A nanobody against a DeoR family transcriptional regulator

The surface that the nanobody covered on this DeoR family transcriptional regulator from Burkholderiales ran from a loop near the N-terminus, across two helices, to a tryptophan-bearing tail. All structures and binding effects here were predicted from computer models, not measured.

Target sequence: MRTRSAALAVNERQRKILERLMEAGDGGFLGGMTADKYSKITGASKATATRDLADLLQKDLLLVEGVGKATRYVVNVAGWNGTPG

Starting nanobody: QVQLVESGGGLVQPGGSLRLSCAASGFTINDFIMAWFRQAPGKEREGVSWLLAASGATTYVDSVKDRFTISRHNANNTVYLQMNMLKPEDTAIYYCAAKALLNLPGIDPTRAYWGQGTQVTVSS

The predicted pose of the binder on its target:
């Protein structure tokens, strides 16, 4: 069996955040997830929180809502890219 | 060689129940976030329910909350969607989907993997 060296696709901070958002149910985390809330929950710096959230967005695990300073993240309930195979 | 195979669809009267199954092979569901999506005729595909299989955390779109329950059985590497109090607007092709939480050989964590779908028709 051949195993490639791999980085985690979703790190432990990101998994924790996904769990918190999912456990909050349909209303989600009130006001959505922000870099500040991410930092408070995970203990990471705001810079790390911003990068982690952007990575989850890129992976289609989160959606962004709001504009500008009101930007917040929610679990991607709309759709994952790709076609049924 | 990720494979997802849905089953359990069919024709049911309003108010009825169905349980969908999604058998996964080529990966262990605990390394993935698992989901059910649906596509009604003439509409865009929409998410229904999500499961972070390692922890058991779940979430649902509002329209199915309290009627649908996503669950898993790790020994069978299978995810389920129990659908109760079915309504005509639940009529759709239901798809099982998965996204990896690890970088594994032959698996792209930036894409979703899909089953072929199973038809659910709710009609009086």

Residues are numbered sequentially along each chain, not by an antibody scheme. At the start, the binder's CDR3 lay along target residues Ala7 to Val10, CDR2 met Glu19 and Met22, and framework and CDR side chains surrounded the target's Trp80. The starting design served as the current lead until a mutant displaced it.

The sequence containing arginine in place of Leu101 was predicted to bind more loosely. This CDR3 leucine had touched the target's Val10 and Arg15 while its backbone hydrogen-bonded to Ala9 and Val10. The mutant could not be placed reliably, but a positive charge beside the target's Arg15 may have been unwelcome.

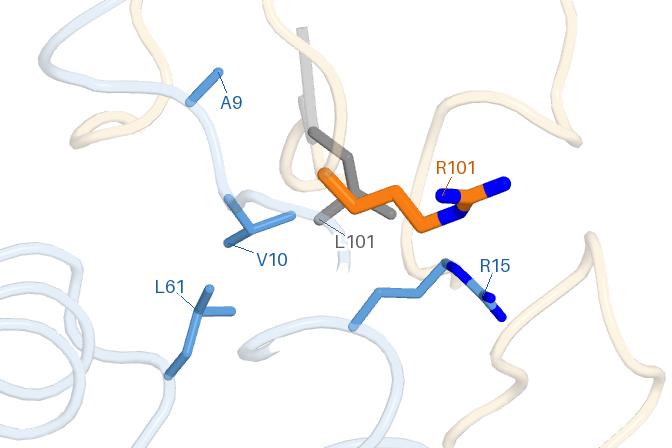
Arginine in place of Leu101 near target Ala9, Val10, Arg15 and Leu61, with the old side chain gray, the new one orange and target residues blue. In every panel, a dashed line is a polar contact in that particular model; the discussion ignores those that don't recur across predictions.

With tryptophan in place of Leu101, predicted binding diminished, again without a dependable pose. Tryptophan is uncharged but bulky, so the two results together suggested a site that suited a modest aliphatic side chain. The starting design stayed.

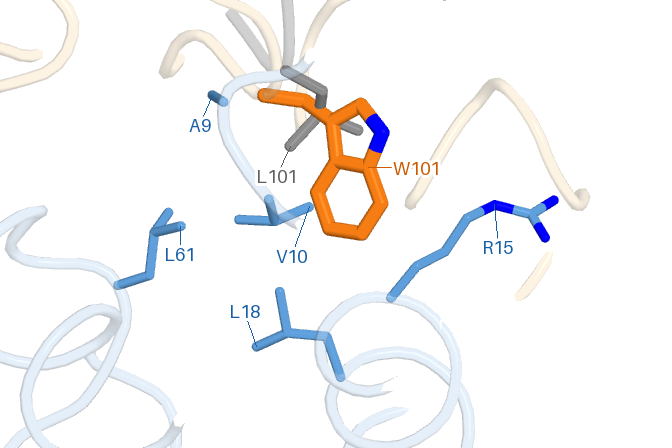
Tryptophan in place of Leu101 near target Val10, Arg15, Leu18 and Leu61.

Carrying isoleucine in place of Ala35, tyrosine in place of Lys99 and leucine in place of Asn103, the binder was expected to attach less firmly. The original residues had touched the target's Trp80 (Ala35 and Lys99) and Ala7 and Ala9 (Asn103). No clear arrangement emerged, and the three effects could not be separated.

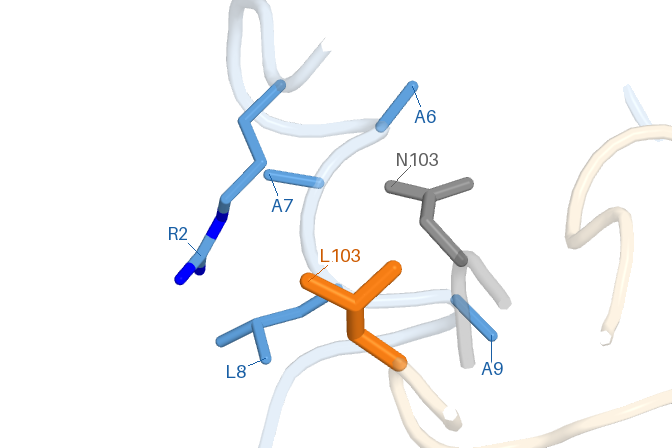
Leucine in place of Asn103 near target Ala7, Leu8 and Ala9.

Where serine stood in place of Lys99, predicted affinity fell sharply. This CDR3 lysine had rested against the target's Asp60, Leu61 and Trp80 and hydrogen-bonded to the backbone of Lys59. The mutant's position was uncertain, but serine is probably too short to do either job.

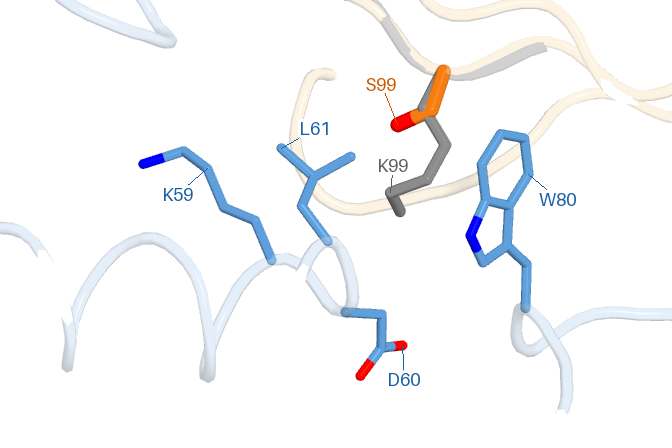
Serine in place of Lys99, laid onto the earlier pose, near target Lys59, Asp60, Leu61 and Trp80.

Against the current lead, the mutant with methionine in place of Thr59 and isoleucine in place of Leu102 won on predicted affinity. In CDR2, threonine had reached only the target's Met22, whereas methionine also reached Gly25, Val75 and Val77. In CDR3, Ile102 only grazed the loop where leucine had packed on the target's Leu8. The wider nonpolar contact was a plausible cause, though neither change was tested alone. Both were kept.

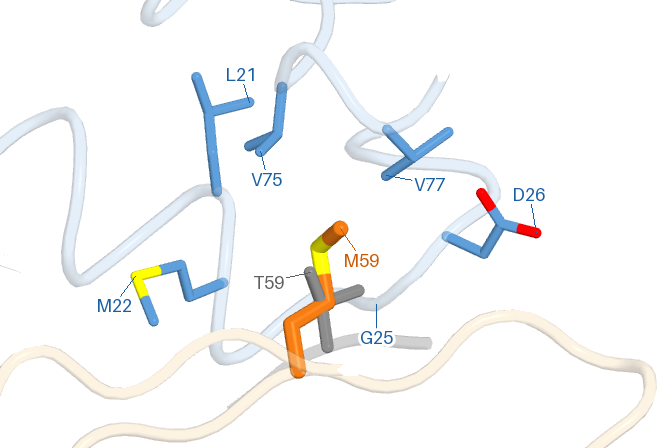
Methionine in place of Thr59 near target Met22, Gly25, Val75 and Val77.

The sequence containing lysine in place of Trp50, tyrosine in place of Leu52 and proline in place of Leu104 was predicted to bind far more loosely, with no trustworthy pose. In CDR2, Trp50 had covered the target's Val77 and Trp80, and Leu52 its Glu19 and Met22; Leu104 had no steady contact. Putting a charge against the nonpolar tail residues was one possible cost.

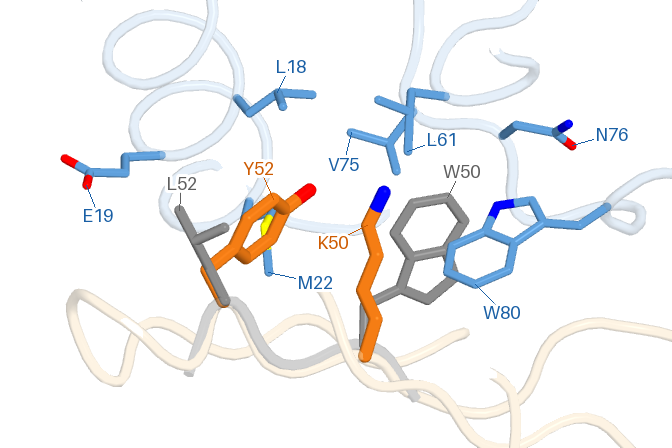
Lysine in place of Trp50 and tyrosine in place of Leu52, laid onto the earlier pose, near target Glu19, Met22 and Trp80.

With aspartate in place of Ile33, glycine in place of Asn103 and glutamate in place of Arg111, predicted binding diminished greatly, and the complex was left unresolved. Ile33, in CDR1, had leaned on the target's Trp80, an unlikely partner for a carboxylate. Asn103 had hydrogen-bonded to the target's Ala7, while Arg111 only brushed its Asn81.

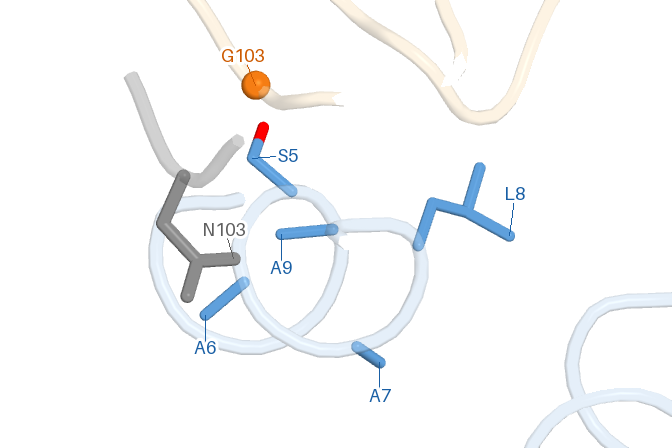
Glycine in place of Asn103 near target Ala7, Leu8 and Ala9.

Carrying isoleucine in place of Asn103, the binder was expected to attach more firmly. It lost the asparagine side chain's hydrogen bond to the target's Ala7, but kept the backbone pairing and added Leu8 to its contacts with Ala7 and Ala9. Nonpolar packing apparently outweighed the lost bond, and this mutant became the current lead. Leucine had appeared here in a losing mutant, but alongside other changes.

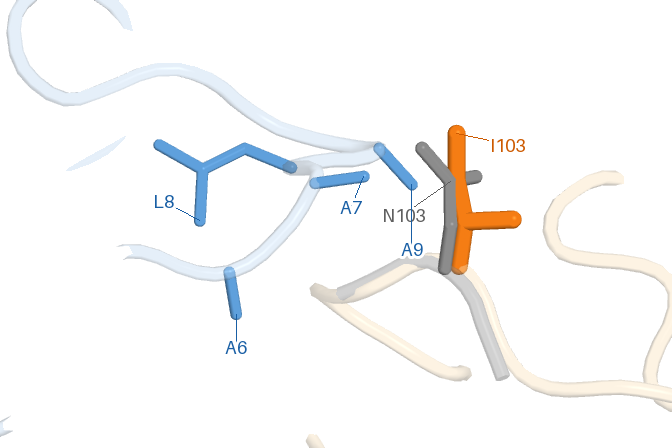
Isoleucine in place of Asn103 near target Ala7, Leu8 and Ala9.

Where serine stood in place of Met59 and tyrosine in place of Leu101, predicted affinity dropped steeply. No reliable pose was found. Serine probably could not span the target's Met22 to Val75 as methionine had, and tyrosine put another large ring where leucine had met Val10 and Arg15.

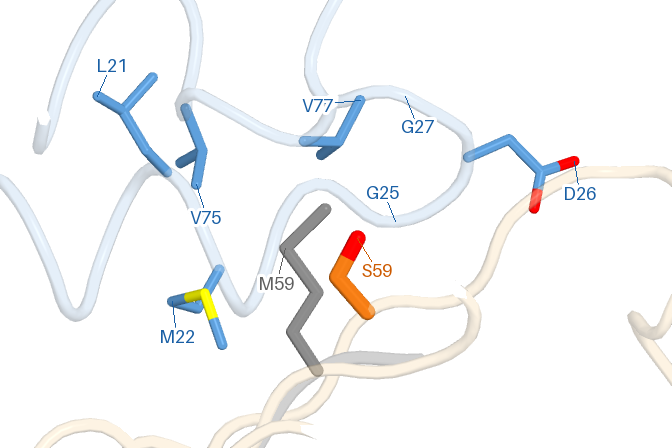
Serine in place of Met59 near target Met22, Gly25, Asp26 and Val75.

Against the current lead, the mutant with methionine in place of Leu52 and tyrosine in place of Leu101 lost heavily on predicted affinity, and its placement was doubtful. Leu52 had lain against the target's Leu18, Glu19 and Met22. Methionine is a mild substitute, so suspicion fell on the tyrosine, which this mutant shared with the previous one.

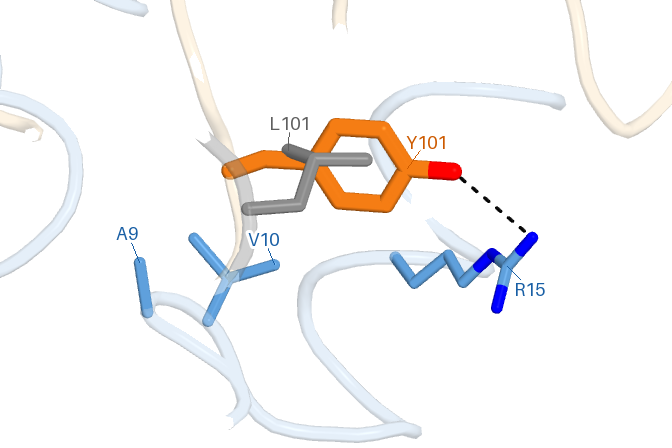
Tyrosine in place of Leu101 near target Ala9, Val10 and Arg15.

The sequence containing threonine in place of Met59, phenylalanine in place of Leu101 and aspartate in place of Ala112 was predicted to bind much more loosely. It settled into no convincing pose. Possible costs included shorter reach toward the target's Val75, a ring beside its Val10, and a charge where alanine had touched its Trp80.

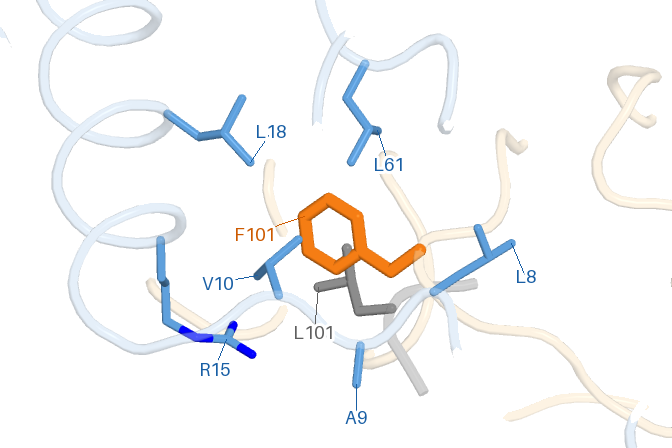
Phenylalanine in place of Leu101 near target Val10, Arg15, Leu18 and Leu61.

With glutamine in place of Leu51, glutamate in place of Thr58 and glycine in place of Pro109, predicted binding diminished markedly, with no well-defined complex. The two CDR2 residues had only skimmed the target's Met22, while Pro109 had contacted its Ala9 and Lys59. Glycine may have removed that packing and loosened CDR3.

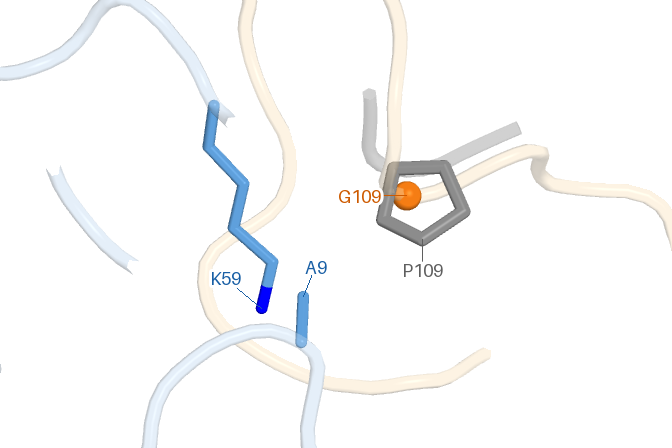
Glycine in place of Pro109 near target Ala9 and Lys59.

Carrying arginine in place of Ser55 and glutamine in place of Arg111, the binder was expected to attach more firmly. In CDR2, serine had hydrogen-bonded to the target's Glu19; arginine formed salt bridges with both Glu12 and Glu19 and lay along Arg15 and Lys16. The binder's Ala57 also gained contact with Glu19 and Met22. Position 111 remained peripheral, making the salt bridges the likelier explanation. Both changes were carried forward.

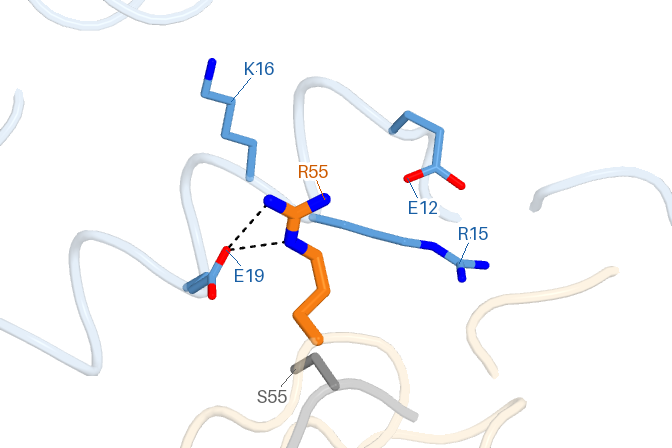
Arginine in place of Ser55 near target Glu12, Arg15, Lys16 and Glu19.

Where valine stood in place of Ala35, tyrosine in place of Arg55 and phenylalanine in place of Ile102, predicted affinity fell a long way. Val35 still touched the target's Trp80, and Phe102 packed on its Leu8. Tyr55, however, kept only the contact with Arg15, and the binder's Ala57 came away from the helix. Losing both salt bridges probably contributed.

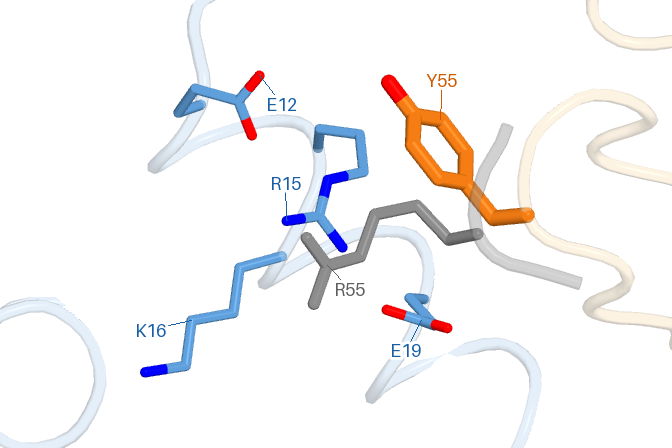
Tyrosine in place of Arg55 near target Glu12, Arg15, Lys16 and Glu19.

Against the current lead, the mutant with glycine in place of Lys99 and serine in place of Pro109 lost by a wide margin on predicted affinity. Its pose was uncertain. Both original residues had contacted the target's Lys59, and the result agreed with the earlier cost of shortening Lys99 alone.

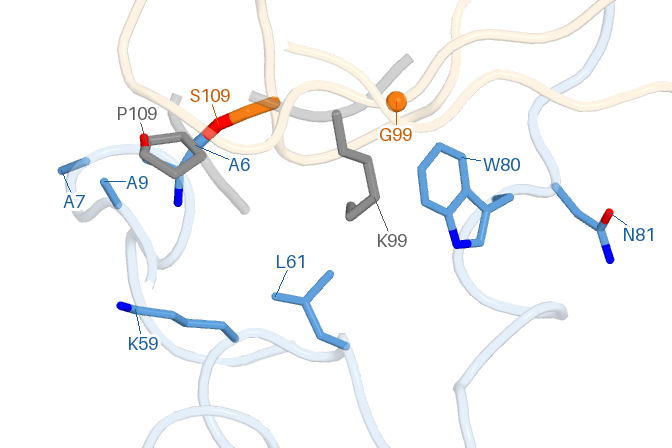
Glycine in place of Lys99 and serine in place of Pro109 near target Ala9, Lys59, Leu61 and Trp80.

The sequence containing methionine in place of Ile33, valine in place of Thr58 and arginine in place of Thr110 was predicted to bind more tightly. Met33 added the target's Met22 to its contacts with Leu61 and Trp80. Arg110, in CDR3, kept threonine's contacts and reached further to hydrogen-bond with the target's Gln58. Val58, like threonine, hardly met Met22. The credit could not be divided, and all three entered the current lead.

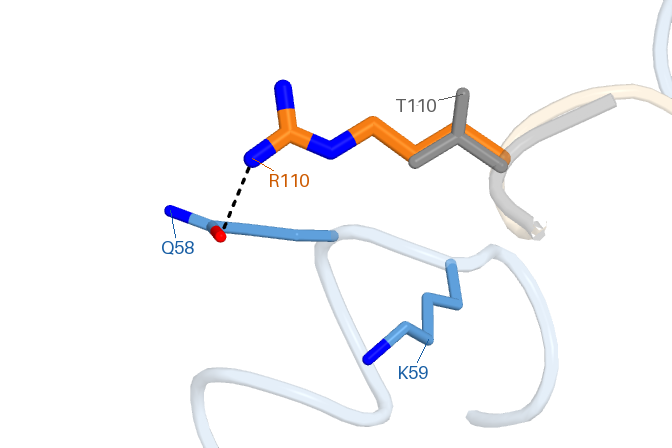
Arginine in place of Thr110 near target Gln58 and Lys59.

With serine in place of Arg55, threonine in place of Met59 and threonine in place of Arg110, predicted binding diminished greatly. These reversions removed the salt bridges to the target's Glu12 and Glu19, the packing on Gly25 and Val75, and the bond to Gln58. A new hydrogen bond from Thr59 to the target's Met22 backbone evidently did not compensate, which supported the three longer side chains as a group.

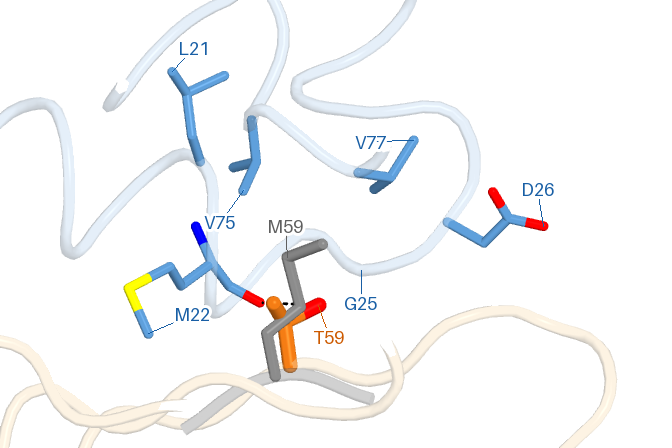
Threonine in place of Met59 near target Met22, Gly25 and Val75.

Carrying glycine in place of Val58, the binder was expected to attach far less firmly. Both residues only grazed the target's Met22, so direct contact did not explain this. Nearby, however, the binder's Arg55 lost its packing on Arg15 and Lys16, and Ala57 left Glu19. A β-branched residue, valine or threonine, may have helped hold CDR2 in shape.

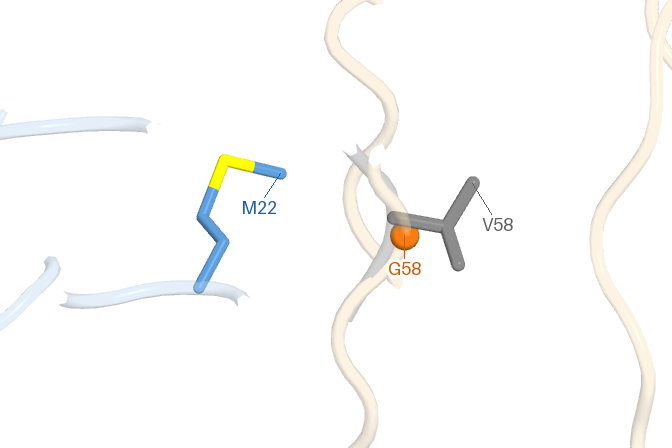
Glycine in place of Val58 near target Met22.

Where histidine stood in place of Arg55, tryptophan in place of Lys99 and phenylalanine in place of Ile103, predicted affinity dropped sharply, and no credible pose remained. Histidine lacks the reach and steady charge with which arginine had bridged the target's two glutamates, and the other rings may have fitted poorly beside its Trp80 and Leu8.

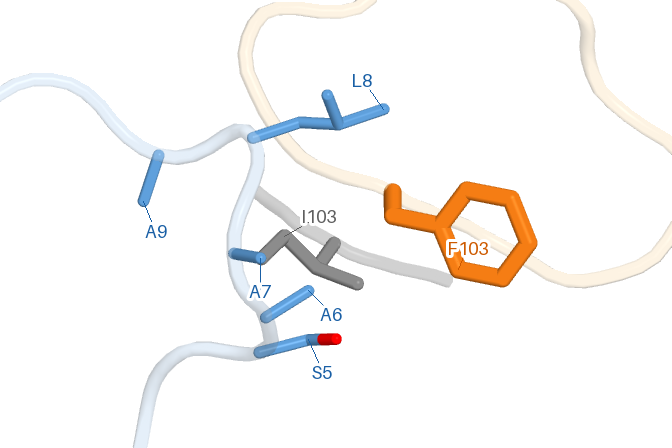
Phenylalanine in place of Ile103 near target Ala7, Leu8 and Ala9.

The best design overall therefore differed from the start by Met33, Arg55, Val58, Met59, Ile102, Ile103, Arg110 and Gln111. It was predicted to bind far better than the starting nanobody, with a confidently modelled interface.

Final nanobody: QVQLVESGGGLVQPGGSLRLSCAASGFTINDFMMAWFRQAPGKEREGVSWLLAARGAVMYVDSVKDRFTISRHNANNTVYLQMNMLKPEDTAIYYCAAKALIILPGIDPRQAYWGQGTQVTVSS

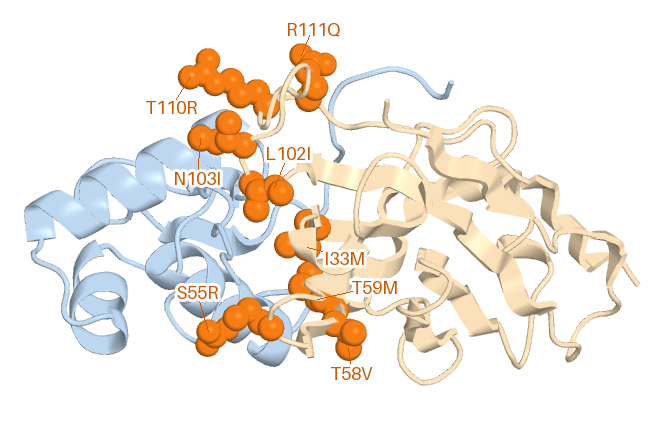
The final complex, with the target pale blue, the binder pale orange and side chains that differ from the start as orange spheres.

The predictions favored a largely nonpolar surround for the target's Trp80, supplied by the binder's Met33, Ala35, Phe37, Trp50, Ala97, Ala112 and Trp114, with Lys99 lying alongside and reaching the backbone of the target's Lys59. Along the target's Ala7 to Val10, they favored backbone pairing and medium aliphatic side chains, namely Leu101 and Ile103, with Pro109 nearby. Toward the edges, they favored long side chains, though these were only tested alongside other changes: Arg55 for the target's Glu12 and Glu19, Met59 for its Met22 and Val75, and Arg110 for its Gln58.

They argued most directly against arginine or an aromatic ring at binder position 101, shortening Lys99, and glycine at position 58, despite its slight contact. On weaker evidence from combined changes, they also disfavored new charges beside the target's Trp80 and rings at binder positions 55, 99 and 103.